# Shaping a nanobody against a sensor histidine kinase

Let's begin with an arginine. It sits on a β-strand of our target, a sensor histidine kinase from Actinomycetes, offering a positive tip for hydrogen bonds and a long stem to lean against. Our binder is a nanobody.

Target sequence: MAWRIYPTALDELGLRAALAGVAERAGVPVTVHDGLAARPASEIETAVYFVAREAITNAVKHAGAHDILVVLTEDERTVSVAISDDGRGGADPSGSGLSGLARRVLALDGTFTVDSPPGGPTRIAATLPKEPPCG

Starting nanobody: QVQLQESGGGLVQPGGSLRLSCAASGRILSIIEVSWFRQAPGKEREFVAVASWSGRFTFYADSVQGRFTVSRDDAKNTVYLQMNSLKPEDTAVYYCAIWVAVRGLPPSLYWGQGTQVTVSA

Numbering runs sequentially along each chain, without an antibody scheme. Every structure and outcome here is computed: a model's assessment of the predicted interface decides each comparison, and nothing is measured.

That arginine is the target's R123, and the nanobody meets it with E33, S35, W99 and L109. A script picks swaps in the nanobody, and we compare each variant with the parent, the best design so far. Swapped residues are always the nanobody's.

## S30→M and E33→D

Both sit in CDR1. S30 grazes the target's T73, while E33 forms a salt bridge with R123 and a hydrogen bond with S84.

The variant ranks worse, and we keep the parent. The model cannot place it with confidence, so we cannot say which swap is responsible.

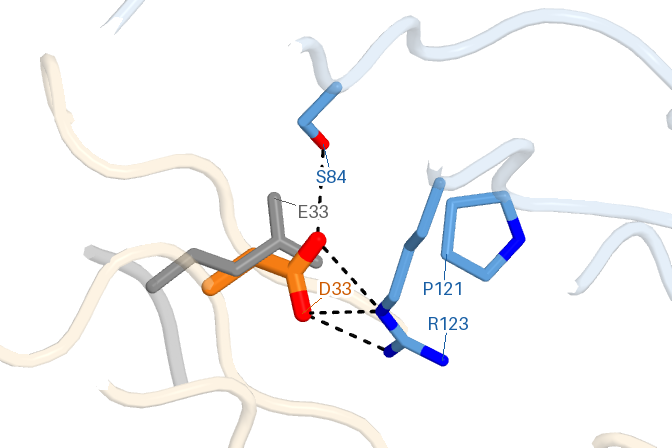
E33→D near the target's S84, P121 and R123, with the old side chain gray, the new one orange and target residues blue. Only one of the repeated predictions is pictured each time, with dashes for its possible hydrogen bonds; some don't hold up in repeat predictions, and the text doesn't count them.

## S54→D

S54, in CDR2, has no consistent contact with the target.

Predicted affinity is higher, and this becomes the parent. D54 only brushes the target's T31, while the nanobody's I32 gains contact with A82. Perhaps the binder seats better, though such light contact explains little.

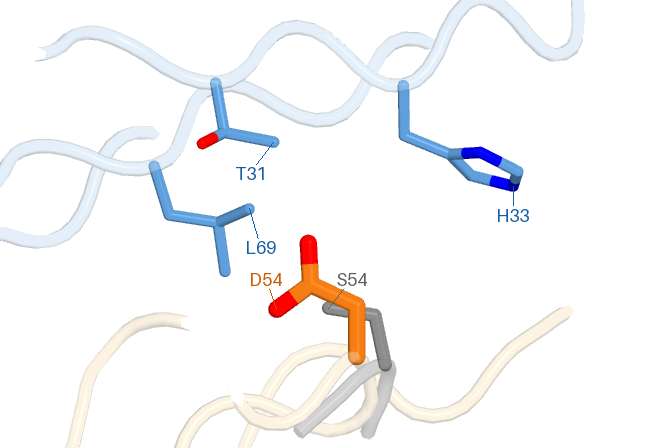
S54→D beside the target's T31, H33 and L69.

## S30→N

Here the serine at the edge of the target's T73 becomes a larger polar residue.

By the model, this variant is far less likely to bind, and we drop it. No reliable placement emerges. Possibly the amide finds no hydrogen-bond partner here.

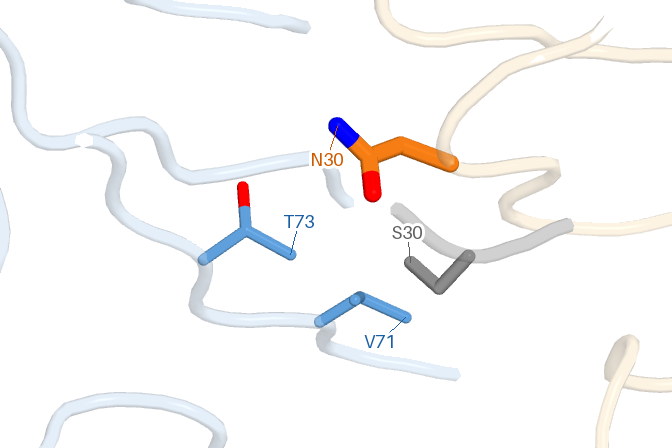
S30→N near the target's V71 and T73.

## F57→T and L109→Y

F57, in CDR2, lies against the target's D67, D85 and D86. L109, in CDR3, lightly touches D115 and R123.

The pair ranks far lower, so the parent stays. The docking becomes uncertain. Losing the broad ring or crowding the arginine could each account for that.

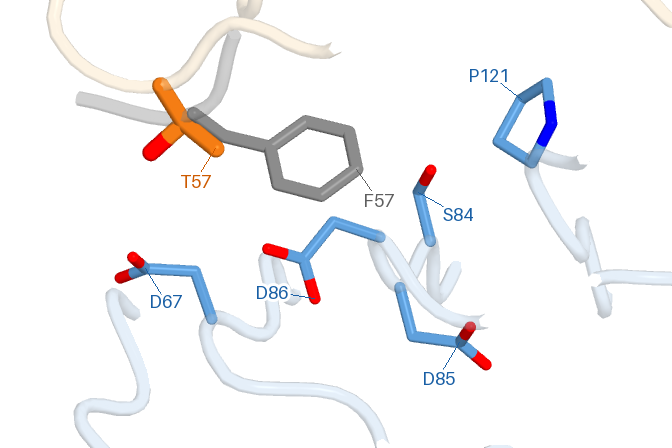
F57→T, with the variant laid onto the earlier pose, near the target's D67, S84, D85 and D86.

## S30→M and E33→D, with D54 present

We meet this pair again, now on a parent carrying D54. S30 still skims the target's T73, and E33 engages S84 and R123.

This time the variant ranks far better, and we carry both swaps forward. M30 rests on the target's H33 and V71, and the shorter D33 keeps the hydrogen bond and salt bridge. The nanobody's R103 also gains contact with D75.

Methionine plausibly adds nonpolar packing beyond serine's reach, though we cannot divide the credit. Notice that only position 54 separates this variant from the first: the same swaps can fare very differently in another background.

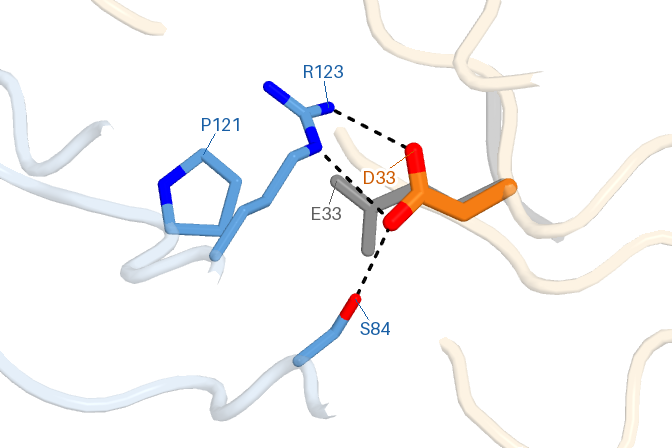
E33→D with the target's S84, P121 and R123.

## I32→W

I32, in CDR1, nestles against the target's V71 and A82.

Predicted affinity is much lower, and isoleucine stays. The nanobody docks differently, with W32 against the target's F50, R104 and L108. The indole is probably too large for the original spot.

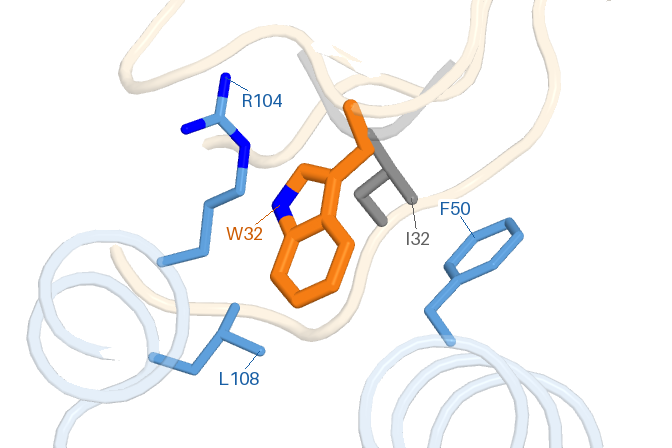
I32→W, with the old binder laid onto the new pose, near the target's F50, R104 and L108.

## P106→E

In this parent, P106 of CDR3 leans on the target's T111.

The swap ranks far worse and is discarded. The pose shifts, leaving E106 in faint contact with T111, T113 and T127. A long, charged side chain may fit poorly among these threonines, which offer no countercharge.

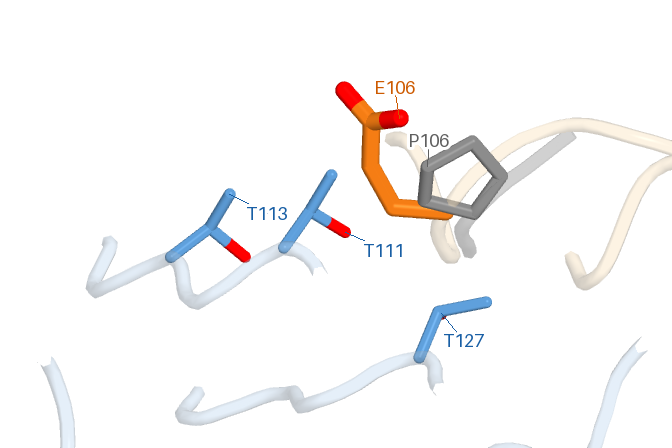
P106→E among the target's T111, T113 and T127.

## G104→R and L109→F

G104, in CDR3, hydrogen-bonds through its backbone to the target's D75. L109 sits at the fringe of D115 and R123.

The model finds binding much less likely, so neither swap survives. It settles on no clear arrangement. Arginine might disturb a turn that needs glycine, or the ring might fit badly at 109.

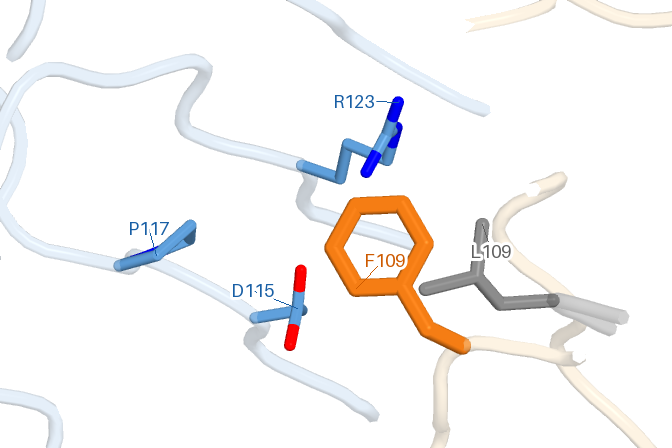
L109→F, with the variant laid onto the earlier pose, beside the target's D115, P117 and R123.

## S52→E

S52, in CDR2, sits against the target's L69.

This ranks far lower, and we keep serine. The predicted complex is unreliable. A likely difficulty is pressing a longer, charged side chain against leucine, where it would have to shed water.

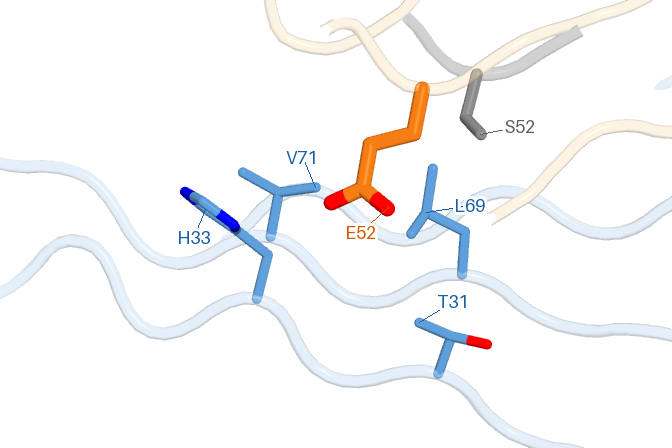
S52→E near the target's T31, H33, L69 and V71.

## S35→R and P107→N

S35, in CDR1, hydrogen-bonds to the target's R123. P107, in CDR3, covers S80 and A125.

Predicted affinity falls sharply, and the parent stands. With no trustworthy pose, we can only suggest causes: one swap puts a positive charge beside R123, and the other replaces a compact nonpolar ring with an amide.

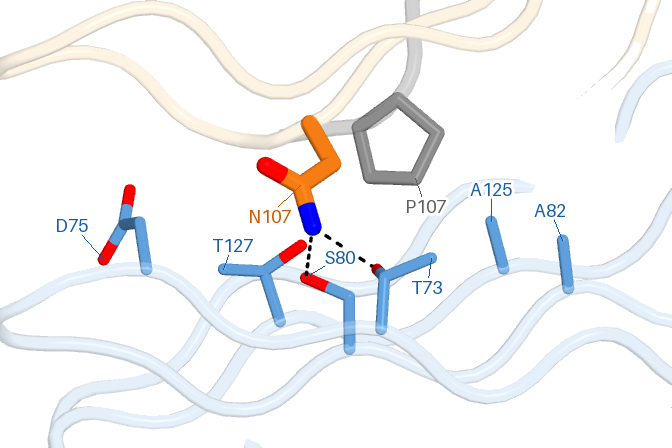
P107→N near the target's S80, A82, A125 and T127.

## L109→T

Now L109 changes alone. Its contact with the target's D115 and R123 is slight.

The variant ranks far worse, so leucine remains. The model loses confidence in the docking, which those slight contacts do not explain. Leucine may help support CDR3, and neither variant with a ring here fared well either.

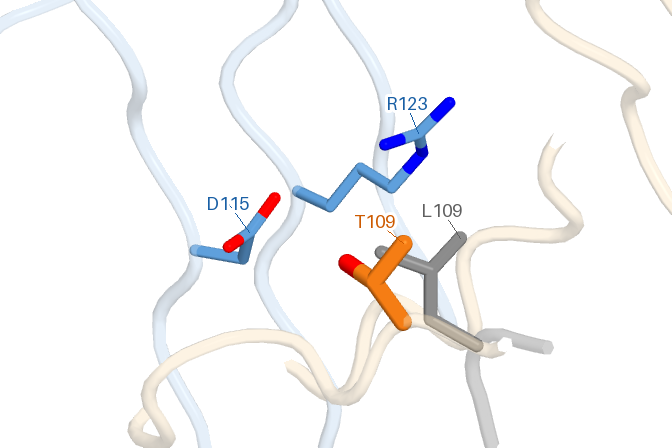
L109→T, with the variant laid onto the earlier pose, beside the target's D115 and R123.

## F59→S and V100→A

F59, in CDR2, lies on the target's D86. V100, in CDR3, makes no steady contact.

The variant ranks higher and becomes our parent. S59 just grazes D86, and A100 still has no regular partner. Elsewhere, the nanobody's D33 gains packing with R123 and P106 with T127, while S52 loses L69. Smaller side chains may let the binder settle differently, but neither swap is isolated.

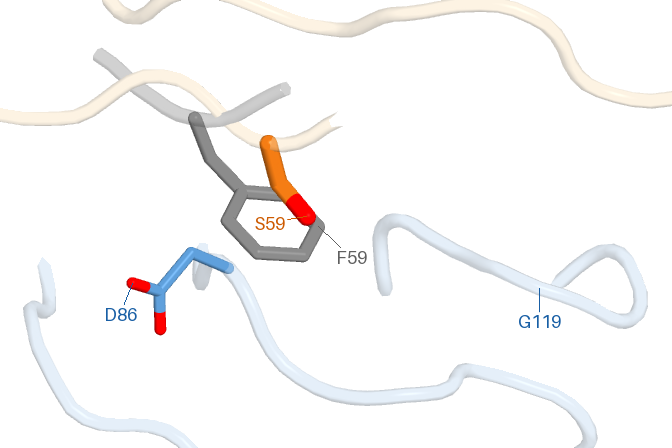
F59→S near the target's D86 and G119.

## F57→G

F57 now spans the target's D67, I68, S84, D85 and D86.

Without that side chain, the nanobody is far less likely to bind, by the model, and we keep the parent. No dependable pose remains. Glycine presumably leaves a gap and loosens the loop.

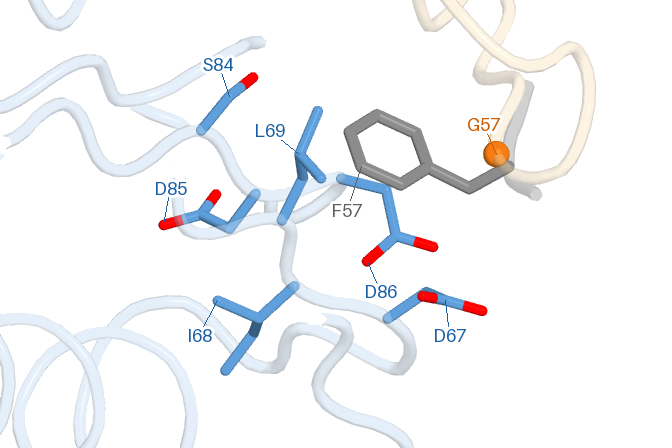
F57→G, with the variant laid onto the earlier pose, near the target's D67, I68, S84, D85 and D86.

## I32→F and F57→S

I32 touches the target's V71 and A82, while F57 covers the patch around D67 and D85.

The combination ranks far lower and is set aside. Its placement is uncertain. Extra bulk at 32 and lost coverage at 57 would both fit what we have seen.

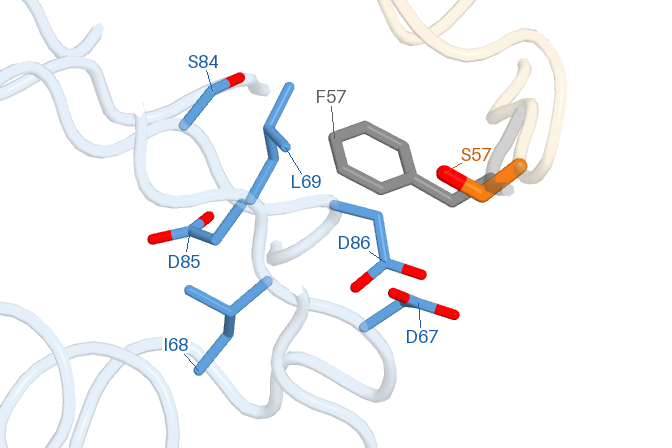
F57→S, with the variant laid onto the earlier pose, near the target's D67, I68, S84, D85 and D86.

## I32→L and F57→V

The same two residues, with the same target contacts, now receive aliphatic replacements.

Again the parent stays, because predicted affinity is much lower. The model finds no convincing fit. Nonpolar character alone seems insufficient: valine lacks the ring's breadth, and leucine branches differently from isoleucine. Either could matter.

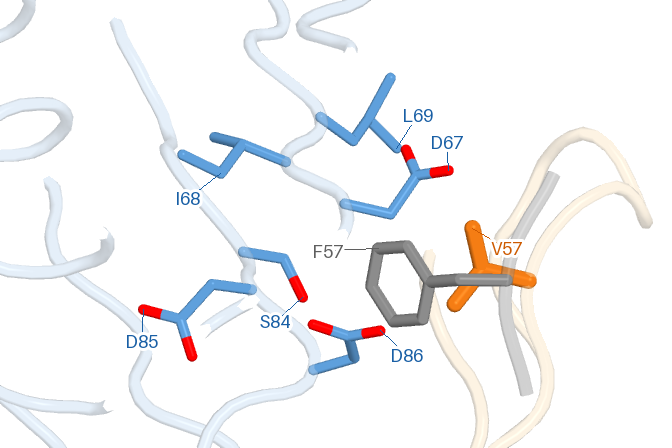
F57→V, with the variant laid onto the earlier pose, near the target's D67, I68, S84, D85 and D86.

## M30→G and A100→V

M30 lies across the target's H33, V71 and T73. A100 has no stable contact.

This variant ranks far worse, and we retain both parent residues. Neither G30 nor V100 steadily touches the target. The lost methionine packing is the visible suspect, although valine could contribute indirectly.

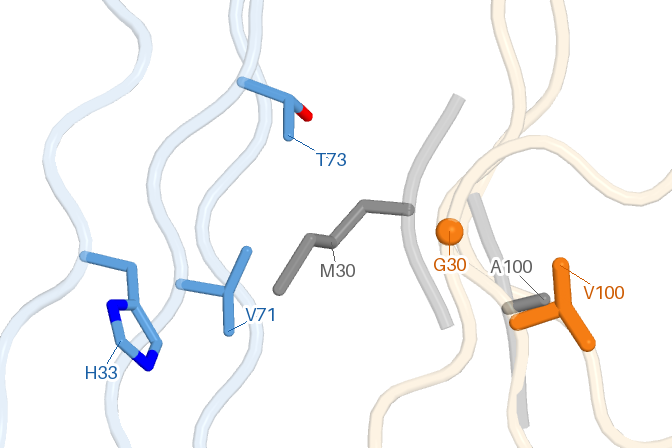
M30→G and A100→V, shown with the target's H33, V71 and T73.

## P106→G

P106 now rests against the target's T111 and T127.

By the model, the variant is more likely to bind, and it becomes the parent. G106 only skims S80 and T127, so added contact is not the explanation. Given glutamate's result, this position may prefer little bulk, with glycine letting CDR3 relax.

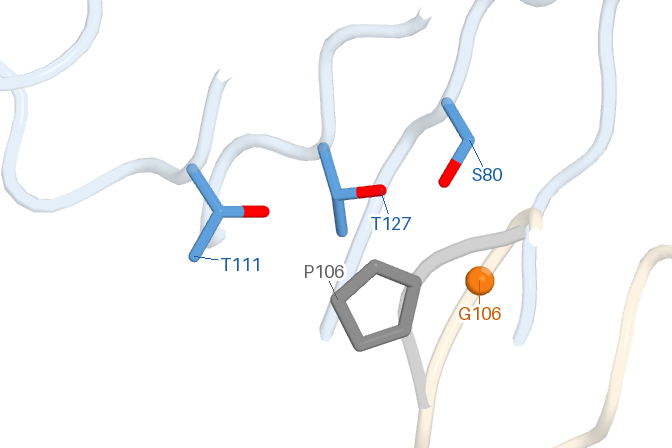
P106→G near the target's S80, T111 and T127.

## D54→S

This swap restores the starting serine. In the parent, D54 lies against the target's L69.

Predicted affinity is lower, so aspartate stays. S54 has no lasting contact. Aspartate has now ranked above serine in two direct comparisons, perhaps through extra reach or by shaping CDR2; no salt bridge to the target accounts for it.

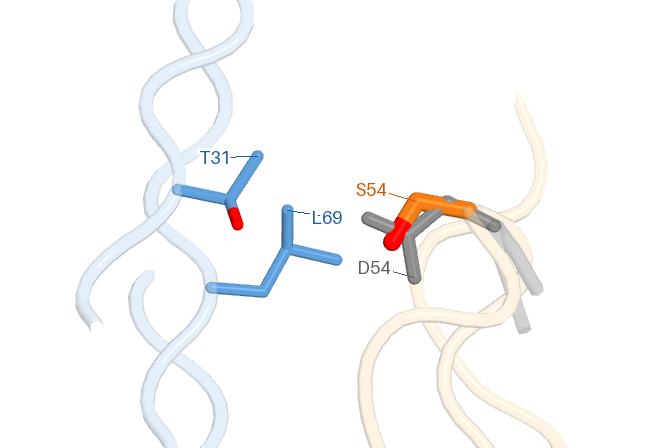
D54→S beside the target's T31 and L69.

## What this target wants

The best design carries S30→M, E33→D, S54→D, F59→S, V100→A and P106→G. It ranks far better than the start, and the model is confident in its interface.

Final nanobody: QVQLQESGGGLVQPGGSLRLSCAASGRILMIIDVSWFRQAPGKEREFVAVASWDGRFTSYADSVQGRFTVSRDDAKNTVYLQMNSLKPEDTAVYYCAIWAAVRGLGPSLYWGQGTQVTVSA

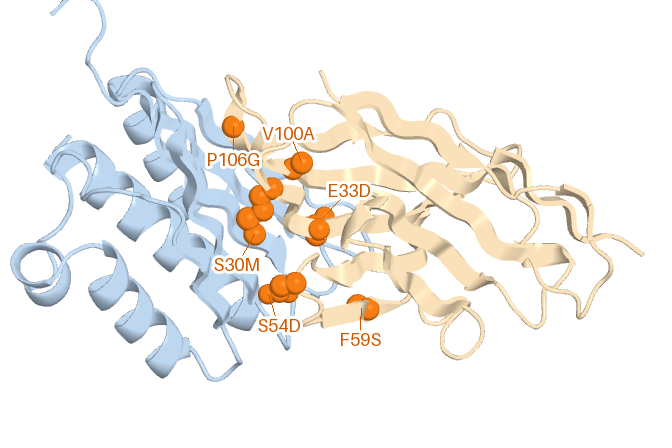
The whole final complex, with the target pale blue, the binder pale orange and side chains that differ from the start as orange spheres.

The predictions favor polar partners for the target's R123: the binder's D33 supplies a salt bridge and S35 a hydrogen bond, with L109 alongside. Around them, they favor well-fitted nonpolar side chains. M30 covers the target's H33 and V71, I32 also meets V71, and F57 spreads its ring over D67, I68 and S84 through D86.

The binder's W99 spans the central strands, and framework residues F37 and F47 meet the target's loop from P117 to P121, though none of these three was varied. In CDR3, R103 pairs with the target's E76, G104 bonds to D75, and P107 lies over S80, A82 and A125.

At the binder's margins, the model prefers aspartate at 54, glycine at 106, and small residues at 59 and 100 taken together. It disfavors bulky rings at 32, asparagine at 30, glutamate at 52 or 106, and every replacement tried for F57 or L109, though several of these changes came only in pairs. Each preference is a prediction, and may depend on the residues around it.